Interviewer: The target is TFB5, a subunit of general transcription and DNA repair factor IIH from Heterotrichida: MVKKSEGIFICCDEPIKQYLRYLDQNHKFIIRDLGEGQLFIRQDAIKSVKEWVEEYLDQQTFRKPESANNFTN

The starting nanobody, numbered sequentially, is: QVQLQESGGGSVQAGGSLRLSCVASGSVGRIPEFDWYRQAPGKQRELVAGITEDGRPTYGDFVKGRFTISRDNAKNTVYLQMDSLKPEDTAVYYCAARILLVKGLSLLYWGHGTQVTVSS

Predicted structure:
């Protein structure tokens, strides 16, 4: 068993899968694309993937609330 | 980490019944969702049934009321009752645990599988 081949299965919505495939171009964490919303990724990438997807989802919602200084456009 | 162990597989005549069990162990709390998948030789692995923590089941179209998924949260165990079995149900059946990381993204843990063989 090769260290770099240790991985974990993930299941994700299609927009999230496309985002992760985009990030993989530079970060190289996807071991195998399994189709059907599933990926096999490096186990050491789990924390990064979670943080990237959290950030992605934050960008999908309307503006973050703090100052709320009329960024409606 | 989650470990899954299936049991209850075996051979049965067409029209017969089997009950599969899968117990989850390891350093985990409650399992948000258990799934059963199957894979026949030369075919892709396909979803058979899933069940949420609160007991809401889903089923693949081919099930047609013949299978029933259930769970016992106190035992961290999921079950698949398979009735009216047909030769085309012959496959290795896999238990899976789905652990939510963030909305729209989950980890999947897989069991080792248990063979089900249905003779005509």
């Amino acid at each position: 068993m090769v260290k770099k081949s240790e991985g974990i299965f993930i299941c994700c919505d299609e927009p999230i899968k496309q985002y992760l495939r985009y990030l993989d171009q530079n970060h190289k964490f996807i071991i195998r694309d399994l189709g059907e919303g599933q990926l096999f990724i490096r186990q050491d990438a789990i924390k990064s993937v979670k943080e990237w997807v959290e950030e992605y989802l934050d960008q999908q919602t309307f503006r973050k609330p703090e100052s709320a200084n009329n960024f409606t456009n | 980490q989650v470990q899954l162990q299936e049991s209850g597989g075996g051979s049965v005549q067409a029209g017969g019944s089997l009950r599969l069990s899968c117990v989850a162990s390891g350093s985990v709390g409650r399992i948000p969702e258990f799934d059963w998948y199957r894979q026949a030789p030369g075919k892709q692995r396909e979803l058979v049934a899933g069940i949420t923590e609160d007991g809401r089941p889903t089923y693949g179209d081919f099930v047609k009321g013949r299978f029933t998924i259930s769970r016992d949260n106190a035992k961290n165990t999921v079950y698949l009752q398979m009735d009216s079995l047909k030769p085309e149900d012959t496959a290795v059946y896999y238990c899976a645990a789905r652990i939510l990381l963030v909305k729209g993204l989950s980890l999947l843990y897989w069991g080792h599988g248990t063979q089900v063989t249905v003779s005509s």

Designer: All structures here, and all gains or losses in binding, are computed rather than measured.

Interviewer: In the binder's CDR3, Ser106 and Leu108 make backbone hydrogen bonds with the target's Cys11 and Phe9 respectively, and Leu108 lies against both. Tell me what Ser106 to Asn with Leu108 to Pro does to affinity.

Designer: Predicted affinity falls. Asn106 keeps its bond, but Pro108 loses its bond and its Cys11 contact. Proline has no backbone NH, so it probably disrupts pairing with the target's strand.

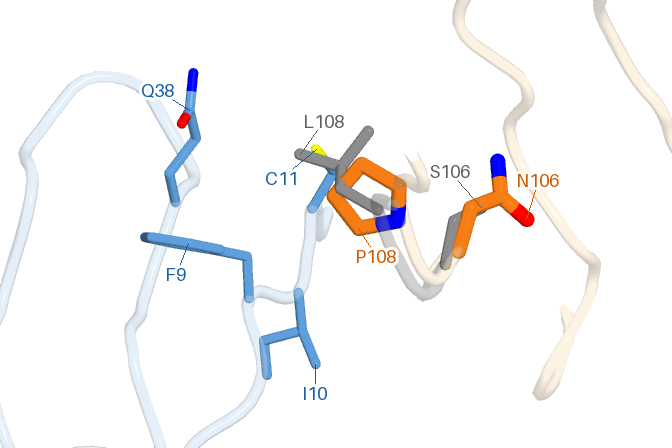
Ser106 to Asn and Leu108 to Pro near target Phe9 and Cys11, with old side chains gray, new ones orange and target residues blue. Dashes in these pictures mark polar contacts in a single prediction; the text counts only contacts that most of the models share.

Interviewer: Next come Arg98 to Gln, Gly104 to Ala and Leu105 to Ile. Arg98 grazes the target's Cys11, Gly104 bonds to Asp13's backbone, and Leu105 contacts Ile10 and Val53. Should this variant bind worse?

Designer: Yes, it is predicted to. Gln98 has no stable contact, and although Ala104 and Ile105 reach the target's Ile16, the Asp13 bond disappears, which may outweigh that gain.

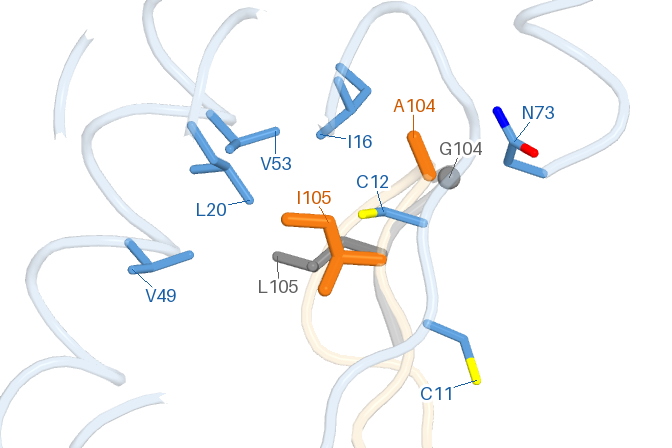
Gly104 to Ala and Leu105 to Ile near target Ile16 and Val53.

Interviewer: Lys103 brushes the target's Ile16 and Leu57. Does Lys103 to Tyr with Gly104 to Ser cost us anything?

Designer: Yes, some predicted binding. Tyr103 rests on the target's Leu57 and Ser104 retains the Asp13 bond, so the contacts don't explain it.

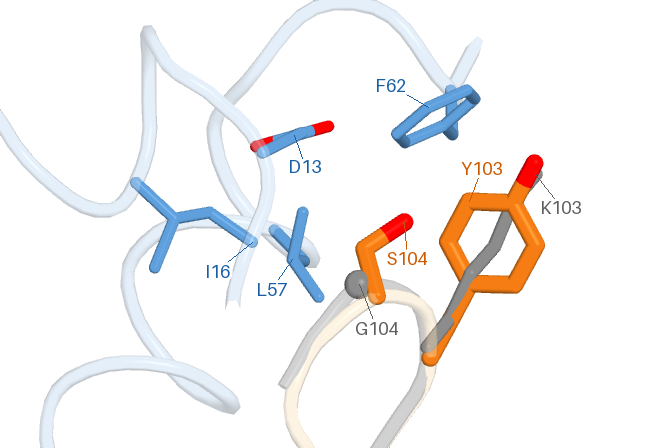
Lys103 to Tyr and Gly104 to Ser near target Asp13 and Leu57.

Interviewer: Evaluate Leu105 to Trp, Ser106 to Trp and Leu108 to Phe, all along the stretch facing target residues Phe9 to Cys11.

Designer: It probably underperforms by a wide margin, and no reliable binding pose emerges. So many rings may crowd the paired strands.

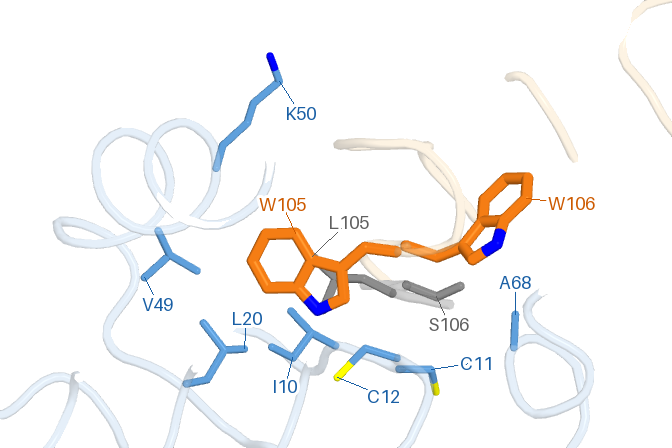
Leu105 to Trp and Ser106 to Trp near target Ile10 and Cys11.

Interviewer: What about Gly104 to Ser, Leu105 to Arg and Ser106 to Arg, where the binder meets the target's Asp13, Ile10 and Cys11?

Designer: Predicted affinity drops steeply, and the pose is uncertain. Burying arginine's charge in leucine's hydrophobic site is a plausible cause.

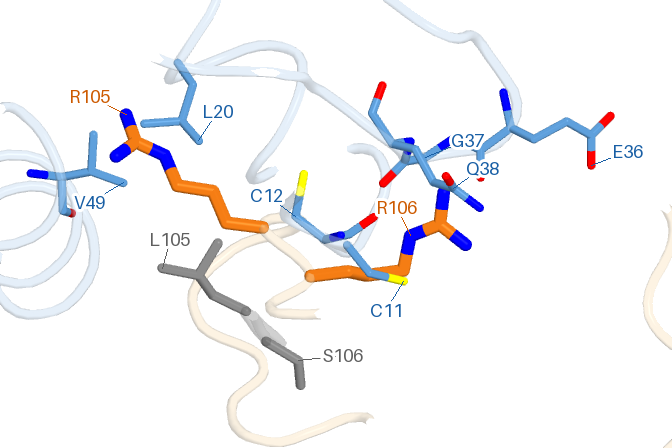
Leu105 to Arg and Ser106 to Arg, overlaid on the earlier pose, near target Cys11 and Val49.

Interviewer: Glu33 in CDR1 has no stable contact, while Arg98 and Ser106 sit by the target's Cys11. Should Glu33 to Arg, Arg98 to Trp and Ser106 to Val weaken binding?

Designer: No, predicted binding improves, and this becomes the current lead. Trp98 and Val106 both press against Cys11, the backbone bond survives, and Arg33 stays clear. Covering the cysteine with hydrophobic groups may help, as may valine's preference for strands, but no swap is isolated.

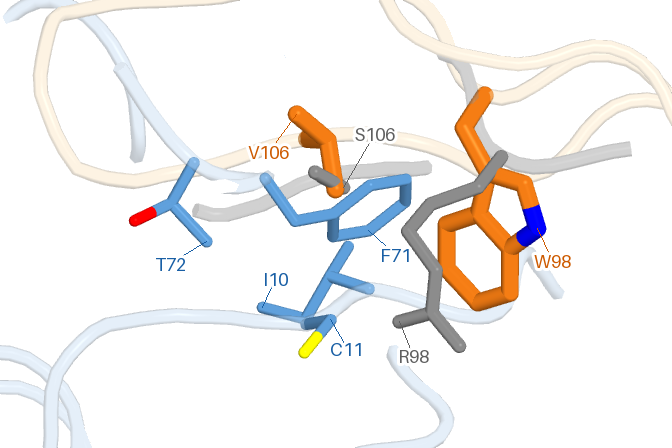
Arg98 to Trp and Ser106 to Val near target Ile10 and Cys11.

Interviewer: Pro32, also in CDR1, makes no lasting contact. Does Pro32 to Lys cost anything?

Designer: No, it gains predicted binding and joins the current lead. Lys32 makes no lasting contact either, so the cause is unclear.

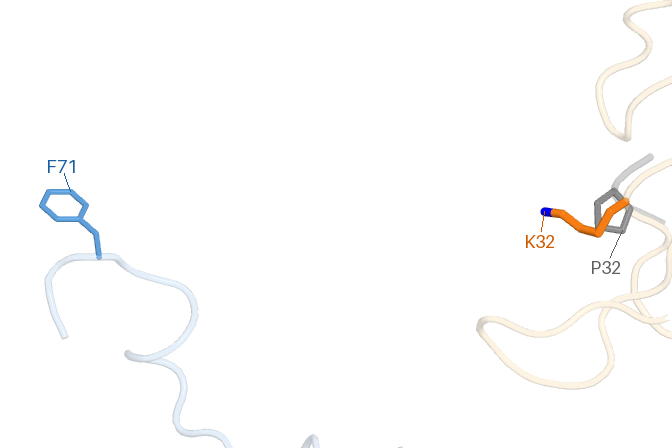
Pro32 to Lys with target Phe71.

Interviewer: Evaluate Arg33 to Glu with Trp98 to Tyr. Of the two, only Trp98 touches the target, at Cys11.

Designer: It probably underperforms the current lead. Tyr98 only skims Cys11, and Glu33 has no stable partner. Either the thinner packing or the charge reversal could be responsible.

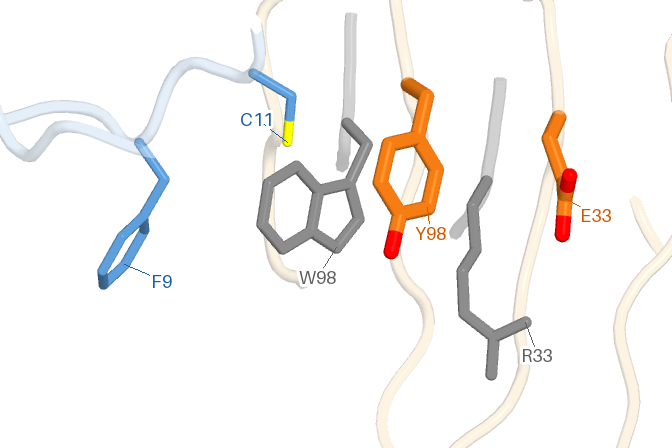
Arg33 to Glu and Trp98 to Tyr with target Phe9 and Cys11.

Interviewer: Val102 now contacts the target's Val53, Leu105 its Ile10 and Cys12, and Leu108 its Phe9. Tell me what Val102 to Thr, Leu105 to Phe and Leu108 to His do.

Designer: They sharply lower predicted affinity, leaving no convincing pose. Those hydrophobic partners may suit aliphatic side chains better than polar or bulky ones.

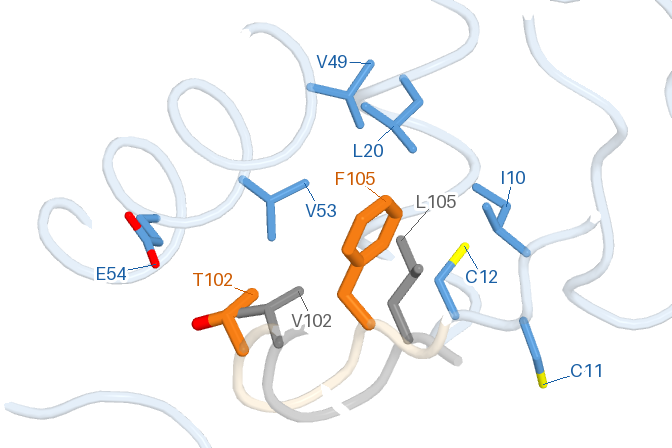
Val102 to Thr and Leu105 to Phe near target Ile10 and Val53.

Interviewer: Leu107 nestles among the target's Ile8, Ile10 and Ile46, following Leu105 and Val106 along the strand. Should Leu105 to Gly, Val106 to Arg and Leu107 to Tyr bind worse?

Designer: Yes, far worse in the prediction, with no dependable pose. Glycine removes a side chain that probably anchors the loop, though the larger neighbours may share the blame.

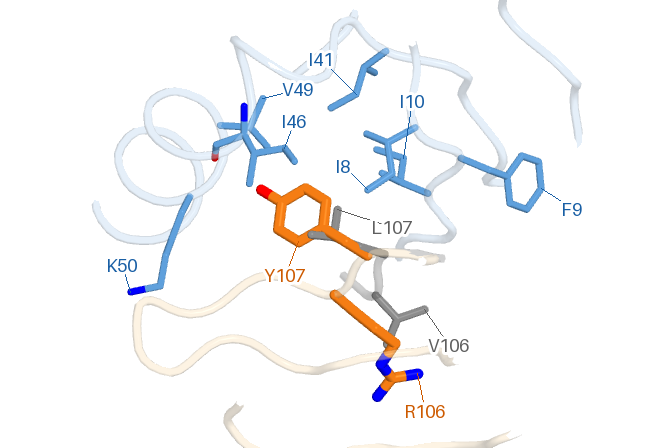
Val106 to Arg and Leu107 to Tyr, overlaid on the earlier pose, near target Ile8 and Ile46.

Interviewer: Val106, Leu108 and Tyr109 lie against the target's Cys11, Phe9 and Ile8. Is there a cost to Val106 to Ile, Leu108 to Phe and Tyr109 to Glu?

Designer: Yes, a large predicted loss. The backbone bonds persist, but Ile106 stops packing against Cys11 and Glu109 scarcely reaches the target's Ile8 and Lys3. Glutamate is probably a poor cover for isoleucine.

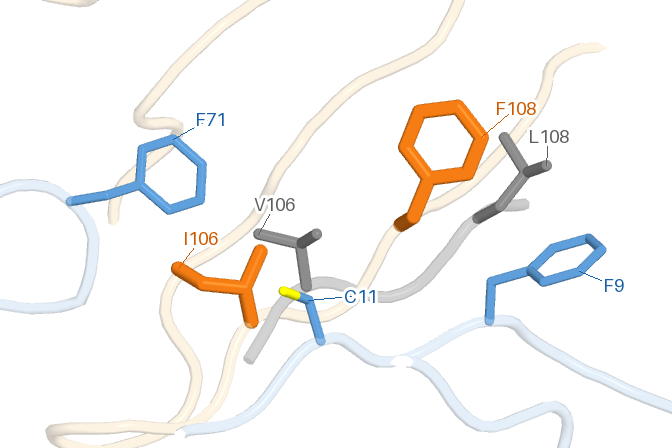
Val106 to Ile and Leu108 to Phe near target Phe9 and Cys11.

Interviewer: Evaluate Lys32 to Leu, away from the interface, with Trp98 to Tyr and Val106 to Ala, both on the target's Cys11.

Designer: It probably matches the current lead, which stays. Tyr98 now packs against Cys11, while Ala106 keeps only the backbone bond. Leu108 also reaches Cys11, perhaps compensating. Tryptophan therefore seems not to be essential.

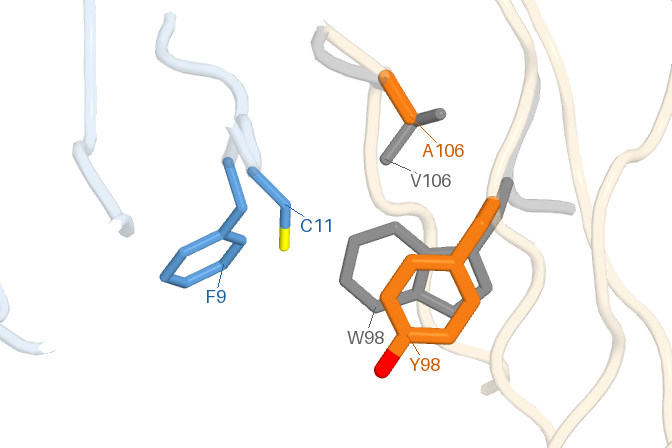
Trp98 to Tyr and Val106 to Ala near target Phe9 and Cys11.

Interviewer: Gly104 still bonds to the backbone of the target's Asp13. What does Gly104 to Lys do alone?

Designer: It lowers predicted affinity. Lys104 forms a salt bridge with Asp13 and contacts the target's Ile16, but loses the backbone bond. Glycine may allow a loop shape that other residues resist.

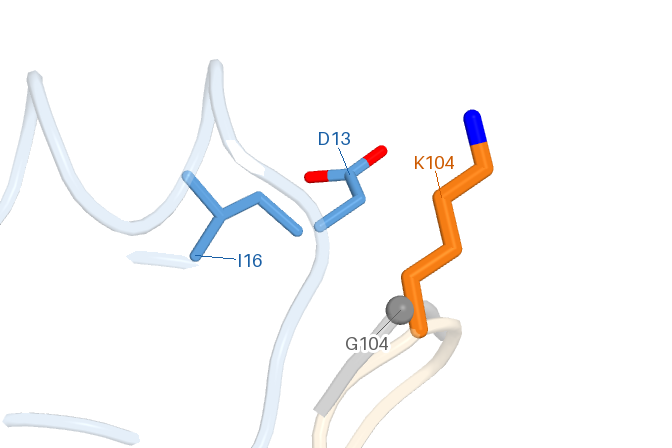
Gly104 to Lys near target Asp13 and Ile16.

Interviewer: Lys103 skims the target's helices, and Val106 and Leu108 pair with its strand. Should Lys103 to Phe, Val106 to Trp and Leu108 to Trp bind worse?

Designer: Yes, it is expected to bind much worse. The backbone bonds hold, but Phe103 makes only glancing contact, and Leu107 loses the target's Ile10 and Ile46. The tryptophans may push the loop out of place.

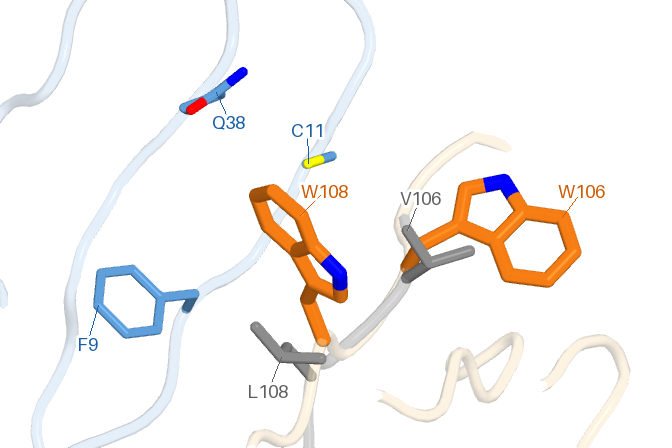
Val106 to Trp and Leu108 to Trp near target Phe9 and Cys11.

Interviewer: Do Leu105 to Asn and Leu108 to His cost anything, given that these leucines cover the target's Ile10, Cys12 and Phe9?

Designer: Yes, much predicted binding is lost, and no trustworthy pose remains. Polar groups probably give up water here without finding partners.

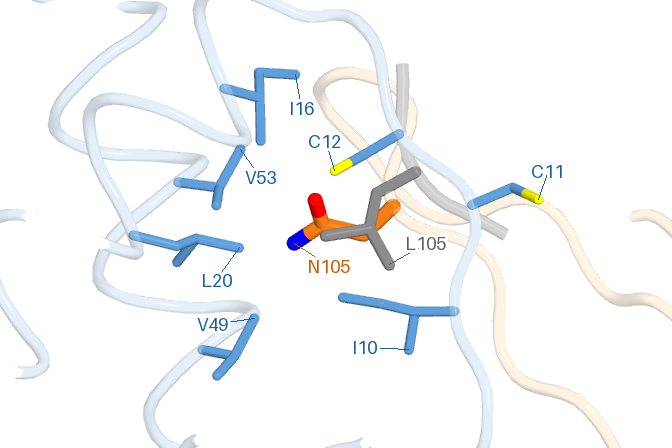
Leu105 to Asn, overlaid on the earlier pose, near target Ile10 and Cys12.

Interviewer: Evaluate Leu105 to Val with Leu107 to Ala. Both leucines touch the target's Ile10, and Leu107 also touches Ile8 and Ile46.

Designer: It probably outperforms the current lead, and replaces it. Val105 keeps Ile10 and Cys12 and adds the target's Val53, while Ala107 retains only Ile8. Binder Val102 also gains the target's Lys50. Smaller hydrophobic side chains may let the loop sit closer, though neither swap is tested alone.

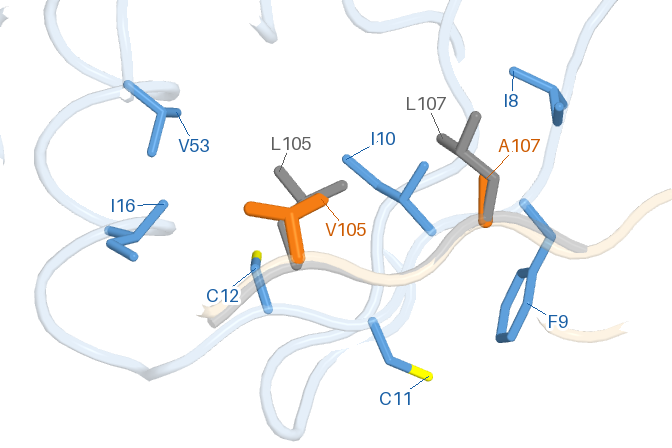
Leu105 to Val and Leu107 to Ala near target Ile8, Ile10 and Val53.

Interviewer: Which design is best overall?

Designer: That one, predicted to bind far better than the start, with a confidently modelled interface. It carries Lys32, Arg33, Trp98, Val105, Val106 and Ala107: QVQLQESGGGSVQAGGSLRLSCVASGSVGRIKRFDWYRQAPGKQRELVAGITEDGRPTYGDFVKGRFTISRDNAKNTVYLQMDSLKPEDTAVYYCAAWILLVKGVVALYWGHGTQVTVSS

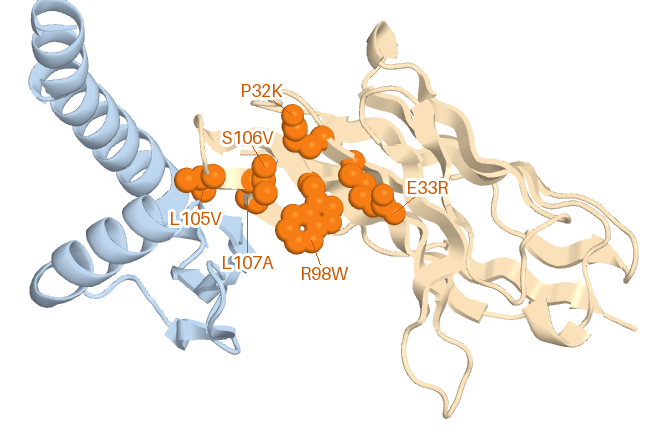
The final complex, with the target pale blue, the binder pale orange and changed side chains as orange spheres.

Interviewer: What does this target want from a binder?

Designer: The predictions favor a CDR3 that pairs with its strand, with backbone bonds from Gly104, Val106 and Leu108 to the target's Asp13, Cys11 and Phe9. They favor glycine at 104, compact hydrophobic residues at 105 to 107, and leucine at 108. Aromatics suit binder position 98, over the target's Cys11, and 109, against its Ile8, while aliphatic Leu101 and Val102 cover its helix at Ile46, Lys50 and Val53. Lysine at 32 helps for unexplained reasons.

Mostly from combined swaps, the predictions argue against replacing Gly104, putting proline at 108, adding rings from 105 to 108, or placing glycine, polar or charged residues at 105.